# Antibody substitutions at the Arg63 face of PqqD

An arginine on a helix, followed directly by an aspartate, marks this site on the coenzyme PQQ synthesis protein D (PqqD) of an unclassified Thermococcus. The binder is an antibody Fv. All structures and outcomes here come from computational prediction, and none has been measured at the bench.

Target, possibly a single domain: MEWIYSKKPKVVEGIIAIEEEGKMKLFNPTTGKKHVLNTTGKYIFQLCDGEKTVEDIWKLVVRDFNCSNIKKVKEDVCRFLYLLAKRGYIEFKE

Starting Fv: VH: QVQLVQSGAEVKKPGSSVKVSCKASGYTRSILNIHWVRQAPGQGLEWIGYIVSEVDLEEYNQKFKDKATITADESTNTAYMELSSLRSEDTAVYYCARLGISSSYWGQGTLVTVSS VL: DIQMTQSPSTLSASVGDRVTITCSASSSTIFFHWYQQKPGKAPKLLIYTTSDLASGVPARFSGSGSGTEFTLTISSLQPDDFATYYCHQRGVTSYTFGQGTKVEVK

A model of the two together, with the target as the first chain:
């Protein structure tokens, strides 16, 4: 999915994020959806500022999570961001 | 599993430079990901910067941006930190470290002494 | 840059005491850690992501906090616990240590 790497994910306005014991709970009051993020998901979500590309984000995951399989990291980050977008938590900017 | 071995202690004159090496070894393939942290005598830990050369990432603590240059040689699995324009205040133990979210591996430290 | 301020700077305690160290960040951090360092040795990761114990760390250590305020607790101080403790934050462009808290024999 090479075209996605240049996109800039951004948290949708109005998403409520509550941090508890190193985890993060998301709530979208518009859709009523709730989601619990693990450590990696919290990290990725906090990088979705509309300025960092998907490429920037997967590189930072490689930096902080001691990864050895870059291809798998790229795929997993893209899949996760796609799921967040499908659930209405983020949107991709140009 | 990961082992970081640093070059030996250095004694330098003010105004000179020093290059400290940090060789990473381990028996699993790993991306070279090295942080540098210093500790002056009797003082706390100061983060200097990091490099992850395989993905072209590096960052510096603003305090050290004009003092330190971090490089890497992936073929020898070795990171380097060069300190320029040394002053007596740069006397410290310099550590290299692999700082993961749930684990850390530290080199043995390299004492750099700057004195006339 | 995020500044990390620990309290107290020095703490005198006896074996068996409950020890509490606090750390305040100047702004929100992504991940928050605690390190232990003994004289002449490299730092050792103690607690990661606020409250998770690193491998081999005894259960008497615990961490808590959120936002900008974090706490390290040793429920019953042991002789091996006299050391200096550093809070540490991991961000996008910076990694910062607190100034340290020395826990010493009373």
């Amino acid at each position: 999915m090479e075209w996605i790497y240049s996109k800039k994910p951004k948290v949708v306005e109005g998403i409520i994020a509550i941090e508890e014991e190193g985890k993060m709970k998301l709530f979208n009051p518009t859709t009523g959806k709730k989601h619990v993020l693990n450590t990696t998901g919290k990290y990725i979500f906090q990088l979705c500022d509309g300025e960092k590309t998907v490429e920037d984000i997967w590189k930072l995951v490689v930096r902080d999570f001691n990864c050895s399989n870059i291809k798998k990291v790229k795929e997993d980050v893209c899949r996760f961001l796609y799921l967040l977008a499908k659930r209405g938590y983020i949107e991709f900017k140009e | 599993q990961v082992q970081l071995v640093q070059s030996g202690a250095e004694v330098k004159k003010p105004g000179s430079s020093v290059k400290v090496s940090c060789k990473a070894s381990g028996y699993t393939r790993s991306i070279l990901n090295i942080h540098w942290v210093r500790q002056a005598p009797g003082q706390g830990l100061e983060w200097i910067g990091y490099i992850v050369s395989e993905v072209d990432l590096e960052e510096y603590n603003q305090k050290f941006k004009d003092k330190a240059t971090i490089t890497a040689d992936e073929s020898t699995n070795t990171a380097y930190m060069e300190l320029s324009s040394l002053r007596s205040e740069d006397t410290a133990v310099y550590y290299c470290a692999r700082l993961g979210i749930s684990s850390s591996y530290w080199g043995q430290g390299t004492l750099v002494t700057v004195s006339s | 840059d995020i500044q990390m301020t620990q309290s107290p700077s020095t703490l005198s305690a006896s074996v068996g005491d409950r020890v509490t160290i606090t750390c305040s960040a100047s702004s929100s951090t992504i991940f928050f850690h605690w390190y232990q360092q003994k004289p002449g040795k490299a730092p050792k990761l103690l607690i990661y992501t606020t409250s998770d114990l690193a491998s081999g760390v005894p259960a008497r250590f615990s961490g808590s906090g959120s936002g900008t305020e974090f706490t390290l607790t040793i429920s019953s101080l042991q002789p091996d616990d006299f050391a200096t403790y550093y809070c540490h934050q991991r961000g996008v462009t910076s990694y910062t240590f607190g100034q340290g808290t020395k826990v010493e024999v009373k």

Numbering is sequential along each chain. Antibody residues carry VH or VL, and all others belong to the target.

At the start, that arginine, Arg63, is surrounded by CDR-H1, CDR-H2 and CDR-L3, while Asp64 forms a salt bridge with VL Arg90. CDR-H3 reaches Phe65 and Asn66 in the following loop, and CDR-L1 lies against the helix bearing Tyr43. Each variant is compared with the working design, the best one so far.

## VH p.Tyr50Phe and p.Leu57Asn

This variant ranks far worse and is set aside. In CDR-H2, VH Phe50 still rests against Arg63 but lacks the tyrosine's hydrogen bond to it. VH Leu57 covers Lys59, Leu60 and Arg63, whereas asparagine only grazes Lys59. Losing either the hydroxyl or the hydrophobic cover could be responsible.

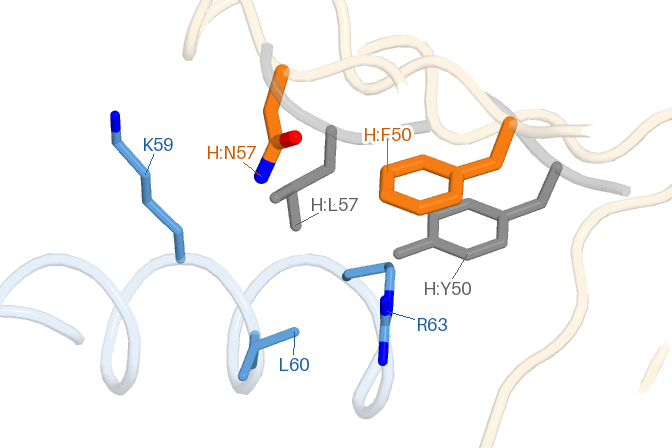
VH p.Leu57Asn and p.Tyr50Phe beside Lys59, Leu60 and Arg63, with old side chains gray, new ones orange and target residues blue. Here and below, any dashes link polar atoms that lie close in one sampled model; the text goes by what most predictions agree on, which may be fewer bonds.

## VL p.Phe31Tyr

The ranking is essentially unchanged, so the working design stands. VL Phe31 in CDR-L1 contacts Thr39, Tyr43 and Phe65. Tyrosine keeps only Tyr43, adding a hydrogen bond to its backbone. The pose also shifts, and gains and losses across the interface may cancel.

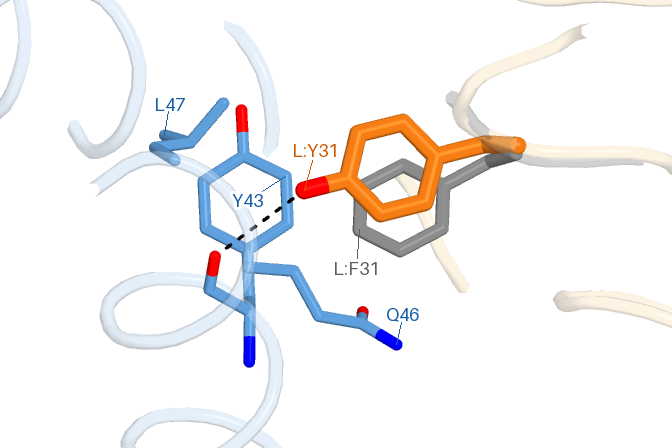
VL p.Phe31Tyr near Tyr43, Gln46 and Leu47, with the old binder laid onto the new pose.

## VL p.Ile30Asn

The substitution is predicted to boost binding and enters the working design. VL Ile30 in CDR-L1 lies against Tyr43 and hydrogen-bonds to Lys42 through its backbone, while asparagine only brushes Lys42 and Gln46. These sparser contacts do not explain the gain, although a hydrogen bond appears elsewhere, between VH Ser103 and Asn66.

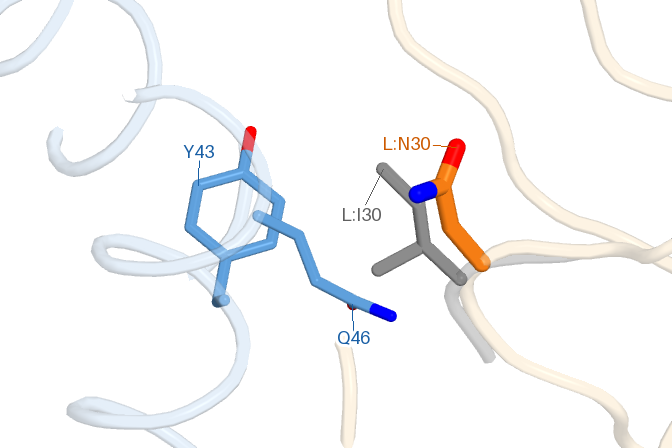
VL p.Ile30Asn beside Tyr43 and Gln46.

## VH p.Gly100Leu and VL p.Tyr95Phe

The pair ranks better, and both substitutions are carried forward. VH Gly100 in CDR-H3 scarcely reaches the target, but leucine fits against Asp64, Phe65 and Asn66. In CDR-L3, VL Phe95 stays on Arg63 while giving up the tyrosine's hydrogen bonds to Arg63 and Asp64.

CDR-H1 also gains hydrogen bonds, from VH Ser30 to Asn66 and between the backbones of VH Ile31 and Cys67. Filling the space beside the target loop plausibly helps, but neither substitution is tested alone.

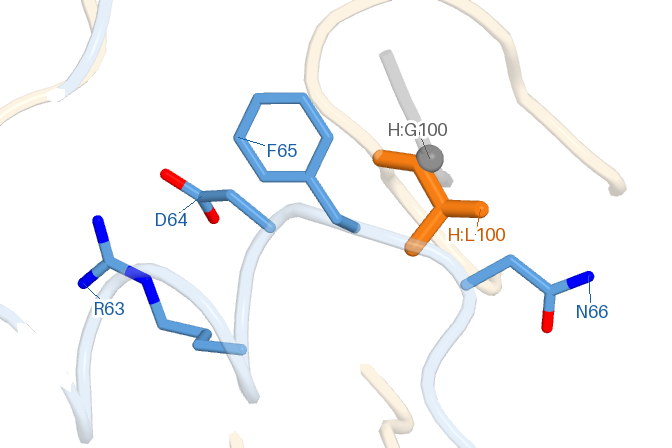
VH p.Gly100Leu with Arg63, Asp64, Phe65 and Asn66.

## VH p.Ile101Val

Valine makes no clear difference to the ranking and is not adopted. Like isoleucine, it contacts Tyr43 and Phe65 from CDR-H3 and keeps the backbone hydrogen bond with Asp64, against which it now also rests. A smaller branched hydrophobic side chain apparently does the same job.

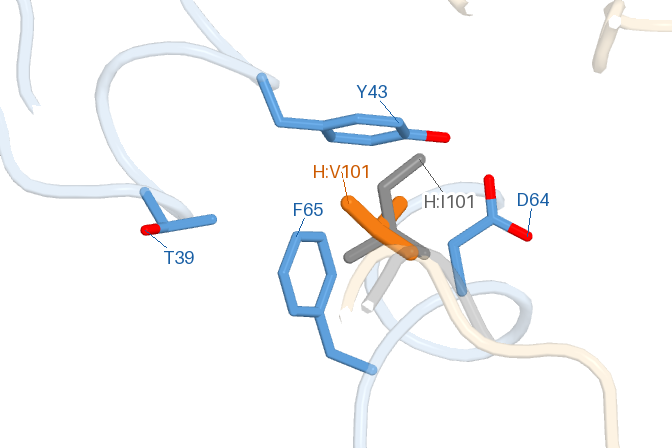
VH p.Ile101Val among Thr39, Tyr43, Asp64 and Phe65.

## VH p.Asn33Asp and p.Arg98Tyr

Together these are predicted to diminish binding, and both are dropped. VH Asn33 in CDR-H1 hydrogen-bonds to the Arg63 backbone, and VH Arg98 in CDR-H3 to Asn66. Their replacements make only glancing contact, and the CDR-H1 bonds to Asn66 and Cys67 disappear too. Aspartate cannot donate a hydrogen bond as the amide can, and tyrosine lacks arginine's flexible reach, so either may contribute.

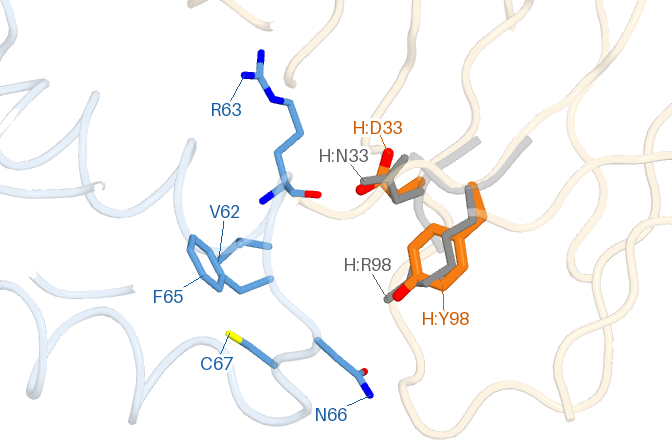
VH p.Asn33Asp and p.Arg98Tyr near Val62, Arg63, Phe65, Asn66 and Cys67.

## VL p.Gly91His

The variant ranks level with the working design, which keeps glycine. This CDR-L3 position hydrogen-bonds to Arg63 through its backbone both before and after. The imidazole finds no target partner, which probably explains its lack of effect.

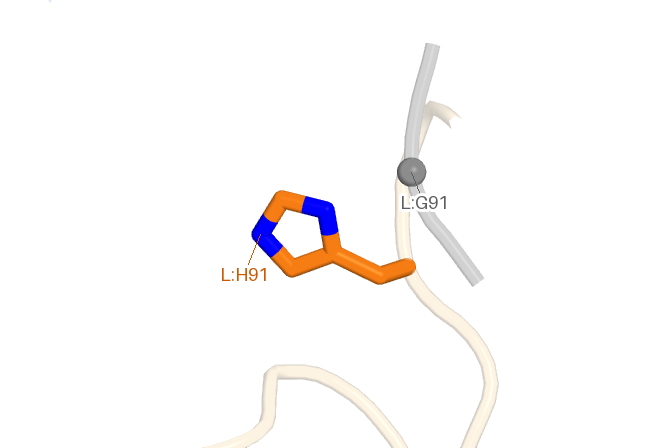
VL p.Gly91His, with no target residue close enough to be drawn.

## VH p.Val52Asp

Predicted binding stays about the same, and valine remains. Both side chains rest against Arg63 from CDR-H2, but the aspartate forms no salt bridge despite its complementary charge. VH Val55 gains contact with Lys59, while CDR-H1 loses its bonds to Asn66 and Cys67, so those bonds seem dispensable.

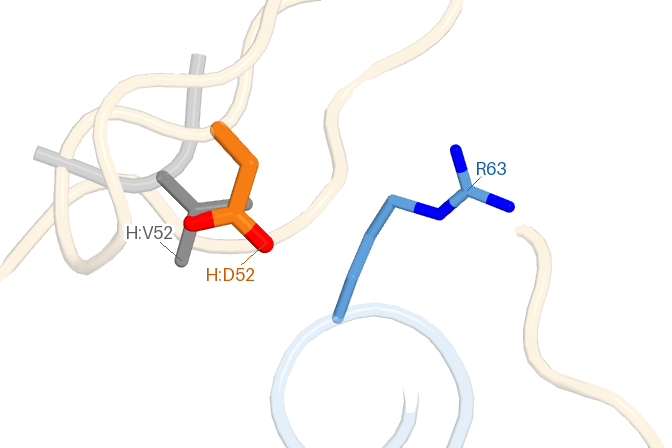
VH p.Val52Asp beside Arg63.

## VH p.Asn33Glu and p.Ile101Ser

This combination ranks worse and is discarded. VH Glu33 leans on Arg63 without the asparagine's hydrogen bond to its backbone. VH Ser101 keeps the backbone bond with Asp64 but no longer reaches Tyr43, and neighboring VH Leu100 loses Phe65. Thinner hydrophobic cover may be costly. So may an acid at VH 33, which again accompanies a decline, and again alongside another substitution.

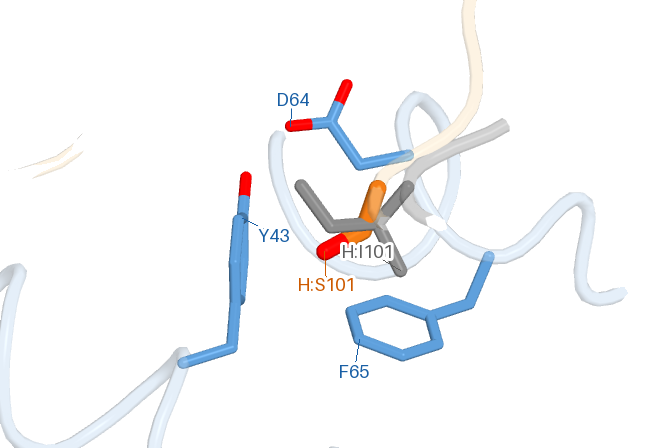
VH p.Ile101Ser with Tyr43, Asp64 and Phe65.

## VL p.Phe31Pro and p.Phe95Tyr

The prediction is for diminished binding, so neither is kept. In the working design, VL Phe31 now spans Tyr43, Gln46 and Leu47, whereas proline touches only Tyr43. Restoring VL Tyr95 recovers its hydrogen bonds to Arg63 and Asp64, but VH Tyr50 loses its own to Arg63. Proline's smaller surface and constrained backbone are plausible causes, though the restored hydroxyl could also matter.

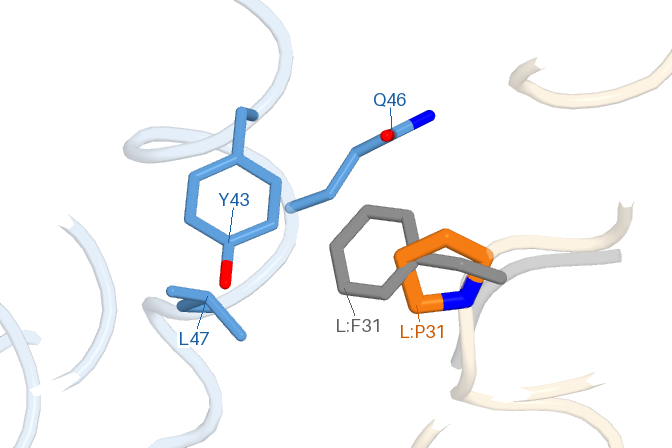
VL p.Phe31Pro against Tyr43, Gln46 and Leu47.

## VL p.Asp52Glu and p.Gly91Val

The ranking holds steady, and the working design is unchanged. In CDR-L2, the longer VL Glu52 trades the aspartate's salt bridge with Lys42 for contact with Gly22 and a hydrogen bond to its backbone. VL Val91 loses the backbone bond to Arg63. The new contacts may offset the losses, or the old ones may contribute little.

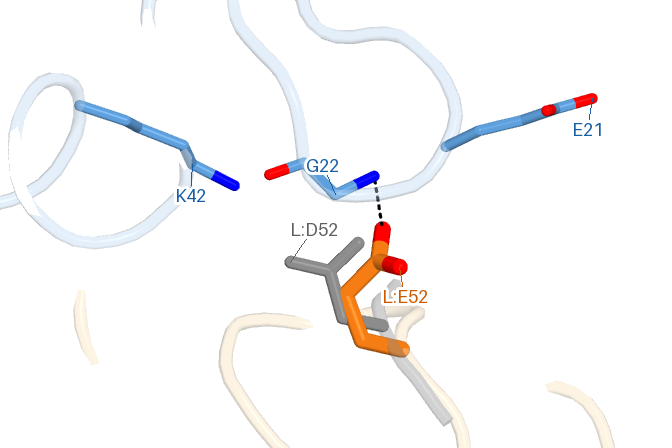
VL p.Asp52Glu near Glu21, Gly22 and Lys42.

## VL p.Arg90Lys and p.Val92Ala

These CDR-L3 substitutions rank about the same as the working design and are not retained. VL Lys90 preserves the salt bridge with Asp64 and avoids the arginine's close approach to the like-charged Arg63. VL Ala92 loses valine's contact with Lys52 but keeps the backbone bond to Arg63. The surviving polar interactions may explain the tolerance.

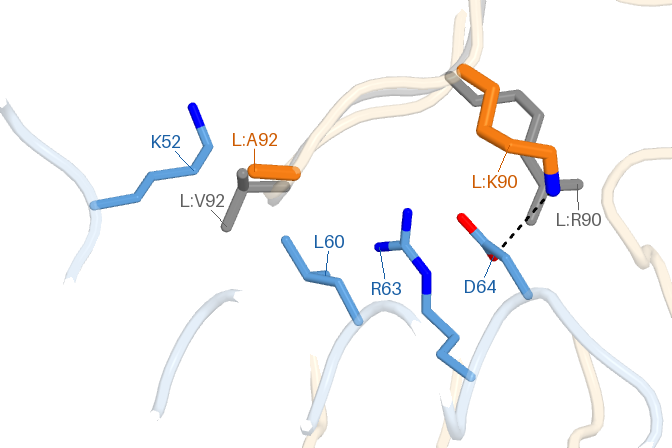
VL p.Val92Ala and p.Arg90Lys with Lys52, Leu60, Arg63 and Asp64.

## VL p.Phe31Tyr in the current background

This time tyrosine ranks better and joins the working design. The ring stays on Tyr43 and exchanges phenylalanine's packing against Gln46 and Leu47 for a hydrogen bond to Gln46. Elsewhere, the VH Val55 backbone gains a bond to Lys59, while the salt bridge between VL Asp52 and Lys42 disappears.

The same substitution is neutral in the starting design. The intervening changes appear to position the ring where a hydroxyl can usefully meet Gln46.

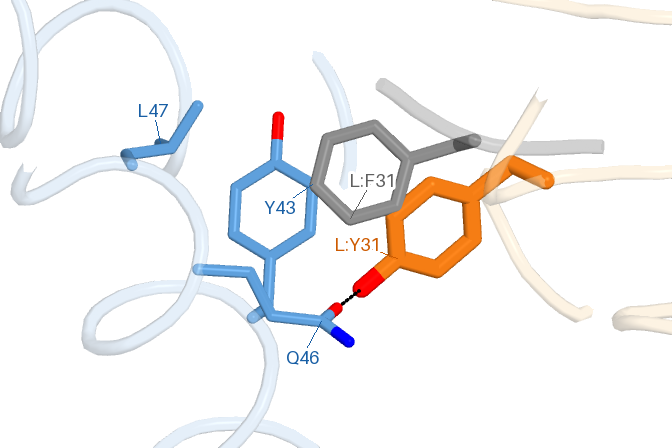
VL p.Phe31Tyr beside Tyr43, Gln46 and Leu47.

## VH p.Tyr50Phe

Alone, this substitution leaves predicted binding much as it is, and tyrosine stays. The hydrogen bond to Arg63 goes, but the ring still lies against it. The hydroxyl therefore seems expendable, which points to VH p.Leu57Asn as the likelier cause of the first variant's large drop, although the background differs.

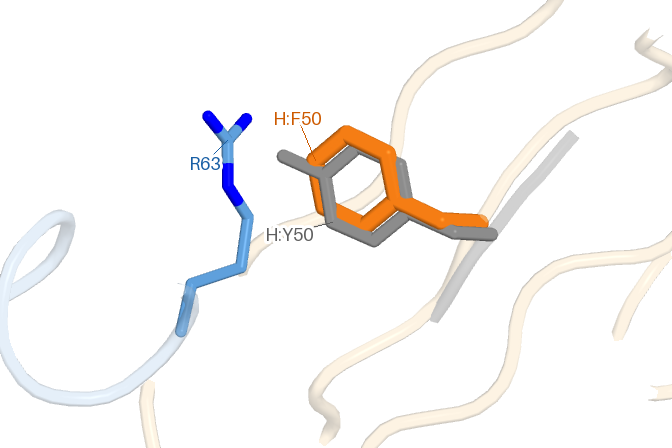
VH p.Tyr50Phe against Arg63.

## VH p.Tyr50Gly and VL p.Phe95Val

Shrinking both side chains is predicted to diminish binding, and the variant is set aside. Both rings flank Arg63, and neither replacement keeps steady contact with the target. A new salt bridge from VH Glu59 to Arg63 is not enough to compensate. Aromatic faces suit arginine's flat, charged end, so their loss is the likely cause, though the share of each is unknown.

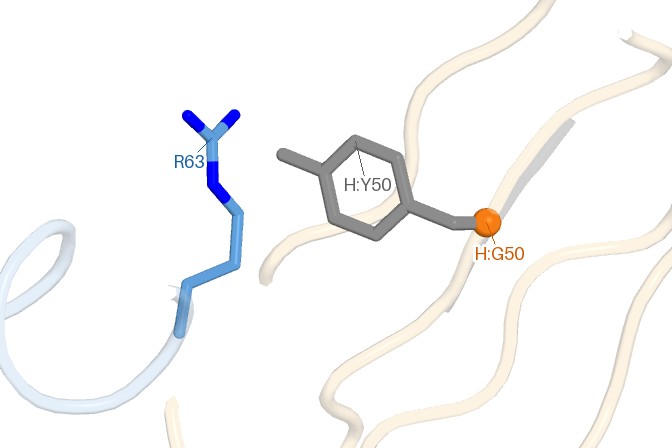
VH p.Tyr50Gly beside Arg63.

## The resulting design

The best design carries VH p.Gly100Leu with VL p.Ile30Asn, p.Phe31Tyr and p.Tyr95Phe. It ranks far better than the starting Fv, and its interface is predicted with confidence.

Final Fv: VH: QVQLVQSGAEVKKPGSSVKVSCKASGYTRSILNIHWVRQAPGQGLEWIGYIVSEVDLEEYNQKFKDKATITADESTNTAYMELSSLRSEDTAVYYCARLLISSSYWGQGTLVTVSS VL: DIQMTQSPSTLSASVGDRVTITCSASSSTNYFHWYQQKPGKAPKLLIYTTSDLASGVPARFSGSGSGTEFTLTISSLQPDDFATYYCHQRGVTSFTFGQGTKVEVK

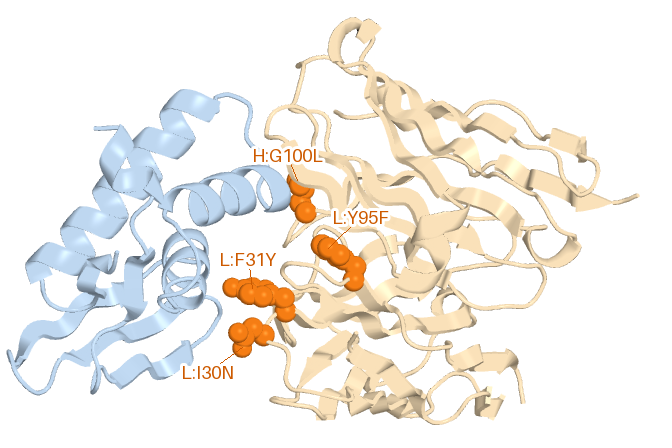
The whole final complex, with the target pale blue, the binder pale orange and side chains that differ from the start as orange spheres.

## What this target wants from a binder

The predictions favor enclosing Arg63 with aromatic rings at VH 50 and VL 95, where phenylalanine suffices, and hydrophobic cover from VH Leu57. Asp64 pairs with a positive side chain at VL 90, either arginine or lysine, although removing that charge is untested.

Along Asp64, Phe65 and Asn66, the favored design places leucine at VH 100 and a branched hydrophobic residue at VH 101, which also reaches Tyr43. VH Asn33 and VH Arg98 supply hydrogen bonds to the Arg63 backbone and to Asn66. On the Tyr43 helix, asparagine is preferred to isoleucine at VL 30, and tyrosine suits VL 31 when it can reach Gln46. VL 91 tolerates varied side chains.

The predictions argue against removing both rings around Arg63. On evidence from paired substitutions only, they also disfavor asparagine at VH 57, acids at VH 33, tyrosine at VH 98, serine at VH 101 and proline at VL 31. Placing an acid near Arg63 does not by itself improve predicted binding.